Biochemist: The target is a bacterial cupin type-2 domain-containing protein: MFPFFKEQITIGSLQLNFLVDGQDTDGSLVMFEMLVPSNARVPAPHFHVDVDETLYVLEGTLTMLHGADTRLLNPGDKLFIKRGLVHGFTNNHPQTARVLCALSPATIGPTYFRELAEVINAGGPPDMQRVLAIMKQHGLEPVKAS

The starting minibinder is: MTIEEKFEKSAKKVKKLFNISEEEYKKKFNKVMEIVKTSGSKEEAKKKILELMWKAQNDNSLYGMAFAMYLVLD

Computed backbone of the complex, before any changes:
């Protein structure tokens, strides 16, 4: 493993390789590489209360829900997800997608992903009340039908 | 809006995200709705939906649709 990853977190089959976090950037930015295997279990569509997200695809193809739209992101494509905008992702293709992700400000960071990993990786039925509580604590909200 | 109408709005987002066919979407939609329709209470429905989510660990669109219904019922 190259030593440039500050921390690596596995959530189910998803791999998150952190490059910088809020400690490095005085709270301004978290940046990580995300590996999304074909048909990986992914988070439900949601939005961030106070955190913007930018994705840049390095390898493979990522399918994005972006508000009301669906987008395919191929290598070299980017997507900006403004706070408050409903989004989701998946990999509908055979090749693992490798995606550079940035979150700004750093209030969603490795702590959130570690807490989520603990619940998701526990084995057995997921504790969805705990998942929803963790999301809310870190400023992520699931989609509710209006 | 009815439970079914609320669910349909979220379920269509799941259909788009996972690029499933209309036939597959309808089968999964109806499977989730049947659980709700045959449950004697909101709490019973939520419990059965969580069980469906568990069984759907390898089926993202079914998992996503079940979760959408869980949130409607919550």
């Amino acid at each position: 493993m190259f030593p440039f990853f500050k921390e690596q977190i596995t959530i189910g089959s998803l791999q998150l390789n952190f490059l910088v976090d809020g400690q490095d950037t005085d709270g301004s930015l978290v940046m990580f590489e995300m590996l999304v295997p074909s048909n990986a279990r992914v988070p439900a569509p949601h939005f961030h209360v106070d955190v913007d997200e930018t994705l840049y695809v390095l390898e493979g193809t990522l399918t994005m829900l972006h508000g009301a739209d669906t987008r395919l992101l191929n290598p070299g494509d980017k997507l900006f997800i403004k706070r408050g905008l409903v989004h989701g992702f998946t990999n509908n293709h055979p090749q693992t997608a490798r995606v550079l992700c940035a979150l700004s400000p750093a209030t969603i960071g490795p702590t959130y992903f570690r807490e989520l990993a603990e619940v998701i990786n526990a084995g057995g039925p997921p504790d969805m009340q705990r998942v929803l509580a963790i999301m809310k604590q870190h400023g992520l909200e699931p989609v509710k039908a209006s | 809006m009815t439970i079914e109408e609320k669910f349909e709005k979220s379920a269509k987002k799941v259909k788009k995200l996972f690029n499933i066919s209309e036939e597959e979407y309808k089968k999964k939609f109806n499977k989730v709705m049947e659980i709700v329709k045959t449950s004697g209470s909101k709490e019973e429905a939520k419990k059965k939906i969580l069980e469906l989510m568990w069984k759907a660990q390898n089926d993202n669109s079914l998992y996503g649709m079940a979760f959408a219904m869980y949130l409607v019922l919550d």

Structural biologist: All structures and outcomes here are computed predictions, not measurements.

Biochemist: What do the binder substitutions S10->M and Y70->R do?

Structural biologist: S10, in helix 1, grazes target V143 and A145; Y70, in helix 4, lies against target M128 and hydrogen-bonds to Q129. Predicted affinity decreases sharply. No reliable pose emerges, and neither substitution can be blamed alone.

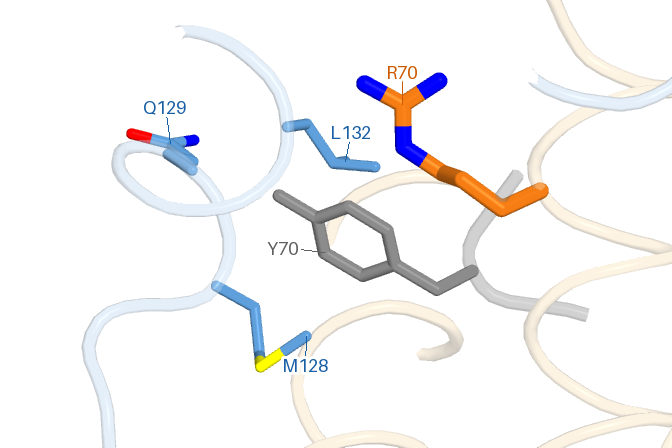
Y70->R near target M128, Q129 and L132, with the old side chain gray, the new orange and target residues blue. These views use one predicted model apiece and draw its polar contacts as dashes; the text follows the consensus of the predictions, so the two can differ.

Biochemist: What about D59->K with N60->Q?

Structural biologist: Loop residue D59 has no steady partner, while N60, in helix 4, hydrogen-bonds to the backbone of target N39 and A40. The pair comes out far behind in the prediction, without a dependable pose.

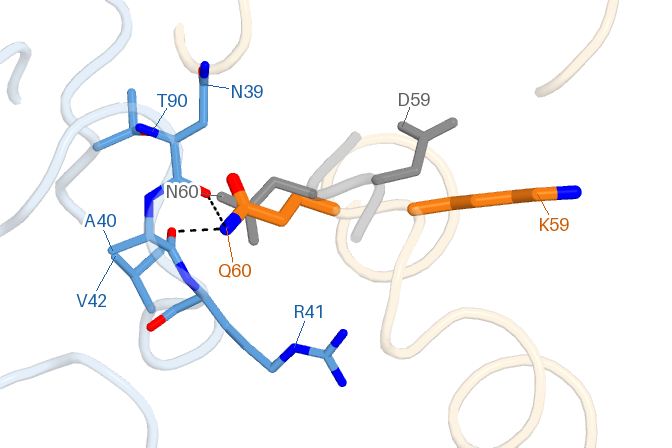
D59->K and N60->Q near target N39, A40 and R41.

Biochemist: And F67->H with Y70->Q?

Structural biologist: Both helix 4 rings touch target M128, and F67 also meets target A44 and L132. The modelled interaction gets much weaker. Placement is uncertain, but lost hydrophobic contact may contribute.

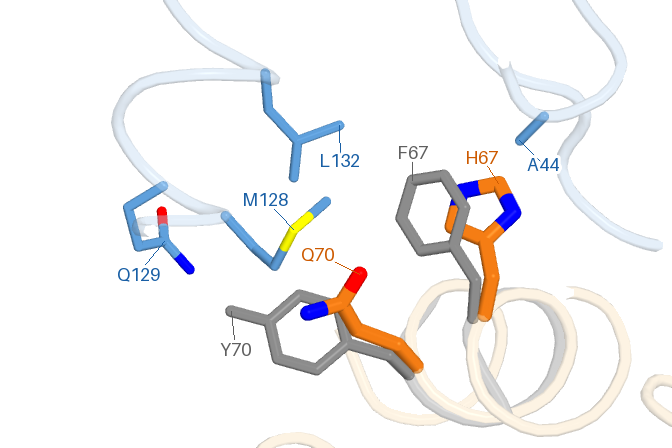
F67->H and Y70->Q, overlaid on the earlier pose, near target A44, M128, Q129 and L132.

Biochemist: How does A56->W with Y70->L fare?

Structural biologist: A56, in helix 3, skims target R41; Y70 contacts target M128 and Q129. This variant is far less likely to bind, by the model. It has no trustworthy pose, though leucine cannot supply tyrosine's side-chain hydrogen bond.

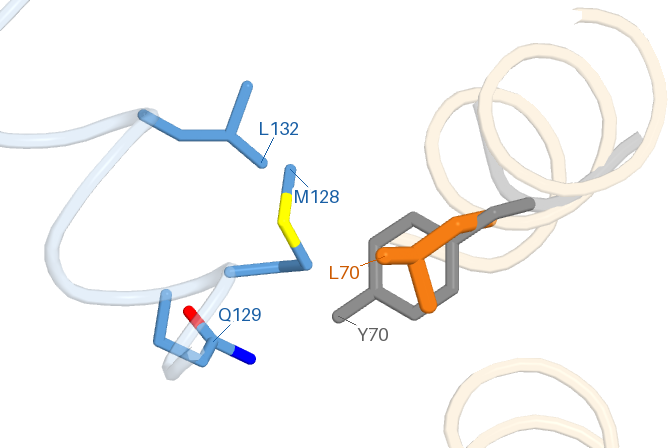
Y70->L near target M128, Q129 and L132.

Biochemist: What about Y63->L with D74->H?

Structural biologist: Binder Y63, in helix 4, rests against target R41, and the terminal D74 brushes target Q129. The step is predicted to impair binding greatly, leaving no reliable structure to explain why.

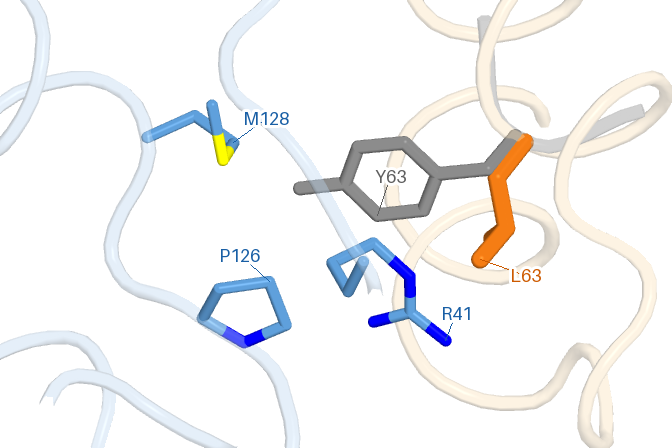
Y63->L, overlaid on the earlier pose, near target R41, P126 and M128.

Biochemist: And K16->F with L71->F?

Structural biologist: K16, in helix 1, grazes target A68 and T70; L71, in helix 4, sits against target L132 and P142. Predicted affinity decreases. The rings may fit poorly, but the pose is too uncertain to tell.

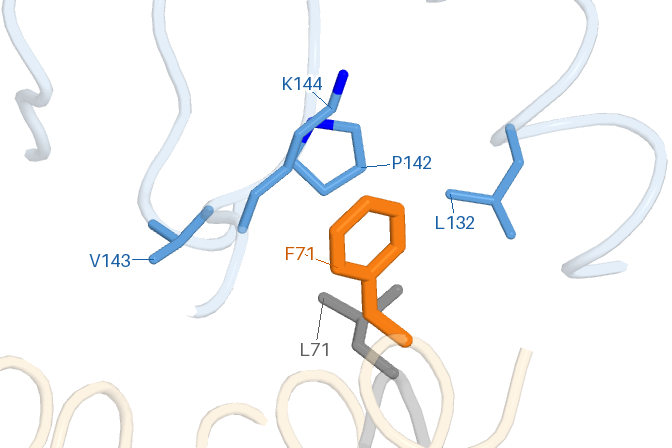
L71->F near target L132 and P142.

Biochemist: What does N60->M do alone?

Structural biologist: It removes the amide that bonds to target N39 and A40. The modelled interaction gets far weaker. No clear pose remains; methionine's long, nonpolar side chain probably suits that polar backbone poorly.

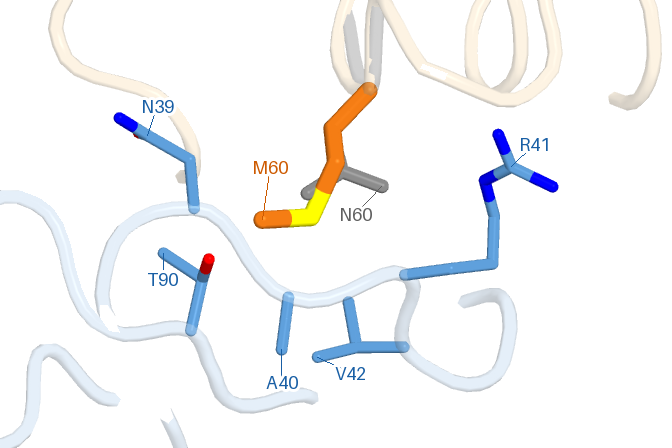
N60->M, overlaid on the earlier pose, near target N39 and A40.

Biochemist: How about L17->I with W54->L?

Structural biologist: L17, in helix 1, nestles against target T63, G88, F89 and T90; W54, in helix 3, covers target G124 and P125. The variant falls far behind in the prediction. Its placement is unresolved, though side-chain shape may matter, since both replacements remain hydrophobic.

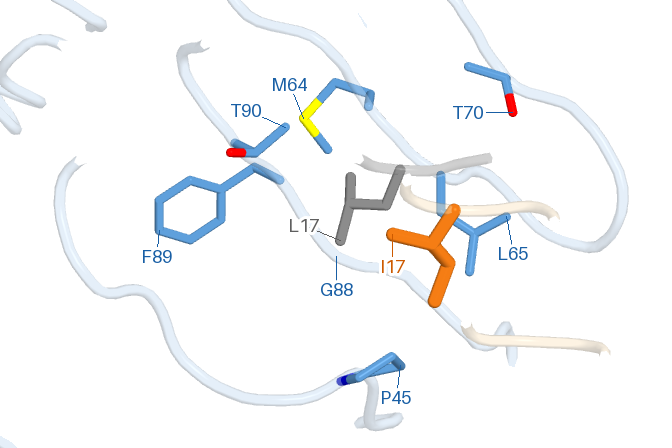
L17->I near target G88, F89 and T90.

Biochemist: And N60->D?

Structural biologist: This puts a similarly sized acid where asparagine bonds to target N39 and A40. Predicted affinity decreases steeply, so the start remains the working design. There is no dependable pose, perhaps because aspartate's charged side chain cannot donate hydrogen bonds to backbone carbonyls.

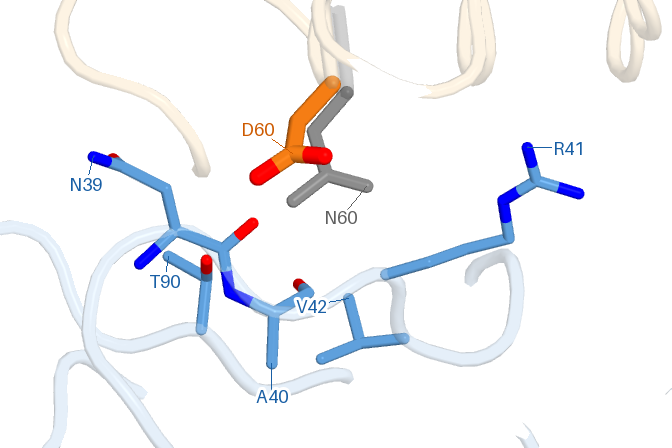
N60->D near target N39, A40 and R41.

Biochemist: What happens with K6->L and L50->E?

Structural biologist: K6, in helix 1, touches target A145; L50, in helix 3, touches target M128. The pair comes out far ahead in the prediction and becomes the working design. L6 keeps the same partner, while E50 adds contact with target P126 and a hydrogen bond to M128's backbone. Binder Y70 also reaches target L132. The carboxylate may cap the start of that target helix, although neither substitution is isolated.

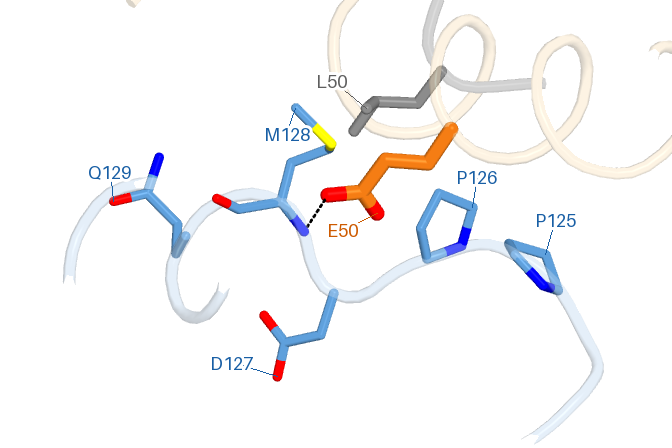
L50->E near target P126, D127 and M128.

Biochemist: And K9->T with W54->T?

Structural biologist: K9, in helix 1, hydrogen-bonds to target S146's backbone; W54 spans target G123, G124 and P125. The modelled interaction gets much weaker. T9 touches target A145 instead, and T54 misses target G123, suggesting that the threonines lack reach.

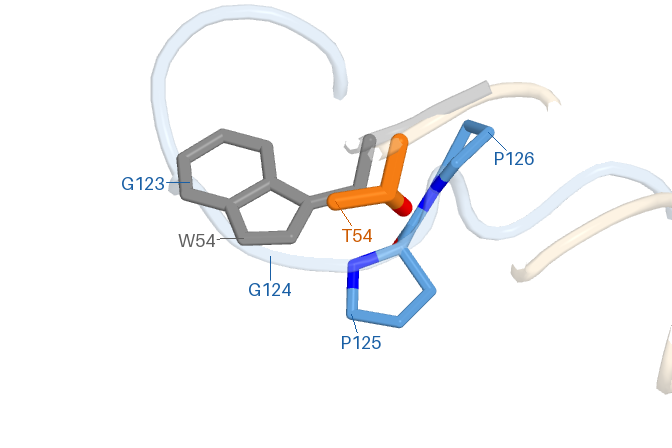
W54->T near target G123, G124 and P125.

Biochemist: What about N60->G?

Structural biologist: N60 now bonds to the backbone of target N39, A40 and R41. Predicted affinity increases greatly, and G60 is carried forward. Its backbone hydrogen-bonds directly to that of target N39, and binder N58 also bonds to that residue. Dropping the side chain plausibly lets the main chains approach each other.

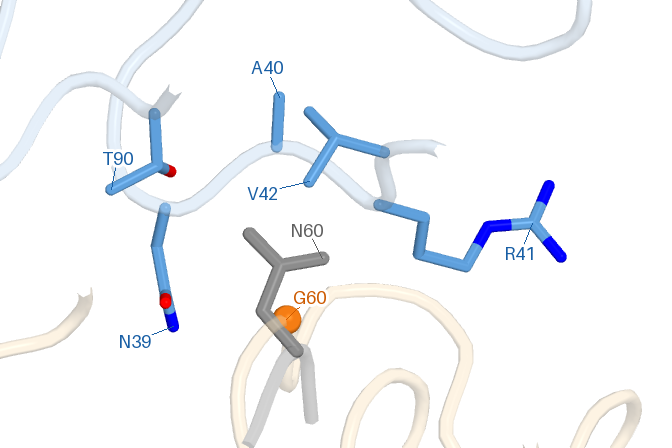
N60->G near target N39, A40 and R41.

Biochemist: How does E50->Q with F67->H fare?

Structural biologist: E50 touches target P126 and bonds to M128's backbone, near the like-charged D127; F67 contacts target P43, A44, M128 and L132. The variant is much less likely to bind, by the model. Q50 keeps the hydrogen bond but loses target P126, and H67 loses target P43 and L132. Thinner packing may be responsible.

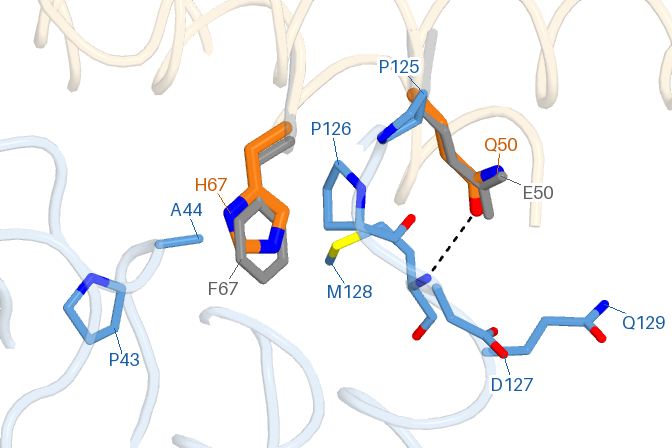
E50->Q and F67->H near target P43, A44, P126 and M128.

Biochemist: And K16->R with L71->M?

Structural biologist: K16 skims target A68 and T70; L71 meets target L132 and P142. This step is predicted to impair binding. R16 makes only glancing contacts, M71 adds target K144, and binder K9 loses its bond to target S146. With other hydrogen bonds gained, the contacts offer no clear explanation.

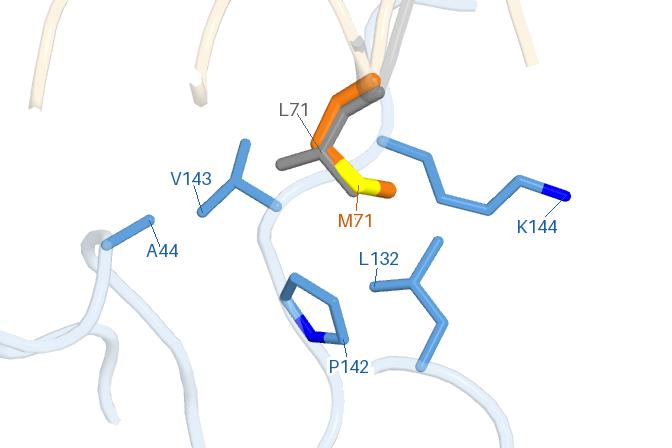
L71->M near target L132, P142 and K144.

Biochemist: What does M53->Y do?

Structural biologist: M53, in helix 3, lies against target P126 and M128. Predicted affinity decreases sharply. Tyrosine keeps both partners, but binder E50 loses target P126 and binder Q57 loses its bond to target R41. The bulky ring may displace its neighbors.

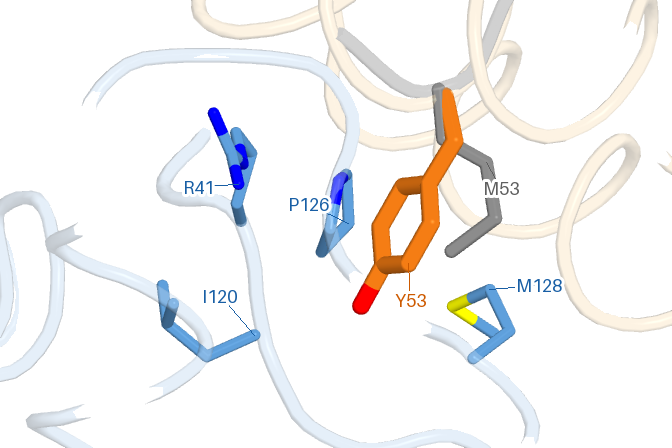
M53->Y near target R41, P126 and M128.

Biochemist: How about L17->N with W54->L?

Structural biologist: L17 covers target strand residues T63 to L65 and G88 to T90; W54 lies on target G124 and P125. The pair comes out far behind in the prediction. No convincing pose forms, possibly because both substitutions remove nonpolar surface.

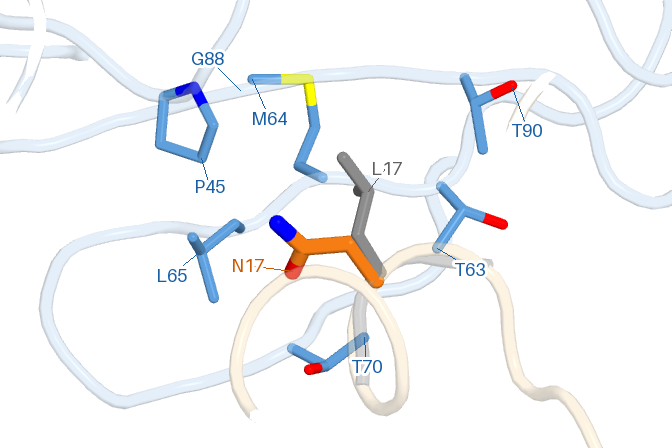
L17->N, overlaid on the earlier pose, near target T63, L65 and T90.

Biochemist: And K13->Y with E50->V?

Structural biologist: K13, in helix 1, touches target L65; E50 engages target P126 and M128. Predicted affinity is about unchanged, and the working design stays. Y13 shifts to target P45, while V50 contacts target P125, P126 and M128 without the hydrogen bond. New packing, or relief of repulsion from target D127, may compensate.

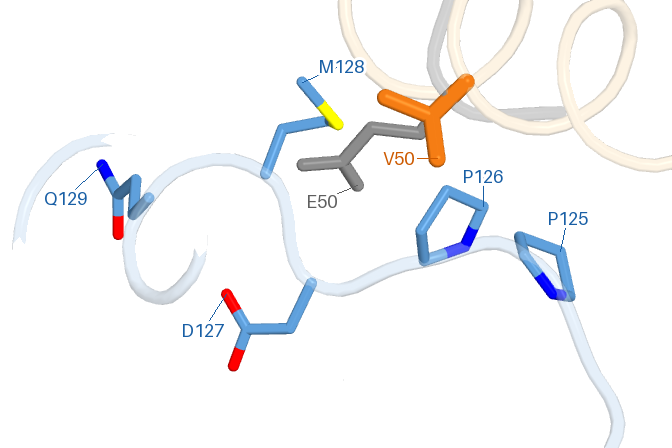
E50->V near target P125, P126, D127 and M128.

Biochemist: What about K13->I with F67->Q?

Structural biologist: K13 rests on target L65, and F67 on target P43, A44, M128 and L132. The modelled interaction gets stronger, and both substitutions are kept. I13 retains target L65; Q67 retains target A44 and hydrogen-bonds to V42's backbone. Either that bond or isoleucine's hydrophobic match with leucine could explain the gain.

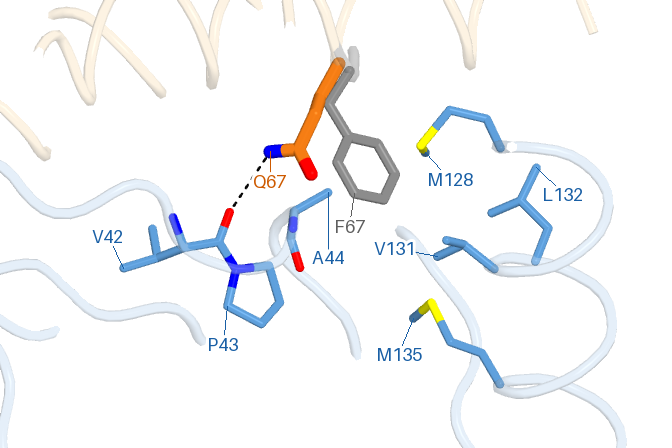
F67->Q near target V42, A44, M128 and L132.

Biochemist: Which design ranks highest overall?

Structural biologist: The one carrying K6->L, K13->I, L50->E, N60->G and F67->Q, far ahead of the start in the prediction: MTIEELFEKSAKIVKKLFNISEEEYKKKFNKVMEIVKTSGSKEEAKKKIEELMWKAQNDGSLYGMAQAMYLVLD

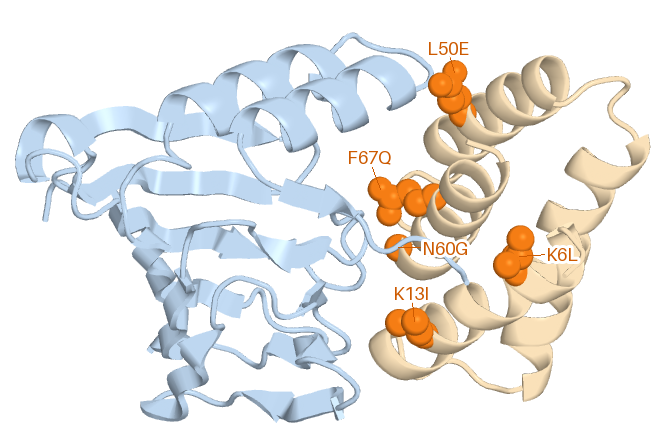
The final complex, with the target pale blue, the binder pale orange and side chains differing from the start as orange spheres.

Biochemist: What does this target want from a binder?

Structural biologist: The predictions favor nonpolar packing combined with hydrogen bonds to the target's backbone. On helix 1, that means I13 and L17 against the target's strands, with L6 and K9 at its tail. On helix 3, it means flexible M53 and broad W54 along target G123 to M128, with E50 bonding to the backbone, though valine is tolerated there alongside binder Y13.

On helix 4, they favor glycine at 60 beside target N39, the only gain traced to a single substitution. Binder Y63 covers target R41, Q67 offers an amide to target V42, and binder Y70 and L71 cover target L132.

They disfavor methionine or aspartate at binder position 60 and tyrosine at 53. Histidine at 67 and replacements of binder L17, W54, Y63, Y70 or L71 also look risky, though that evidence comes only from paired substitutions.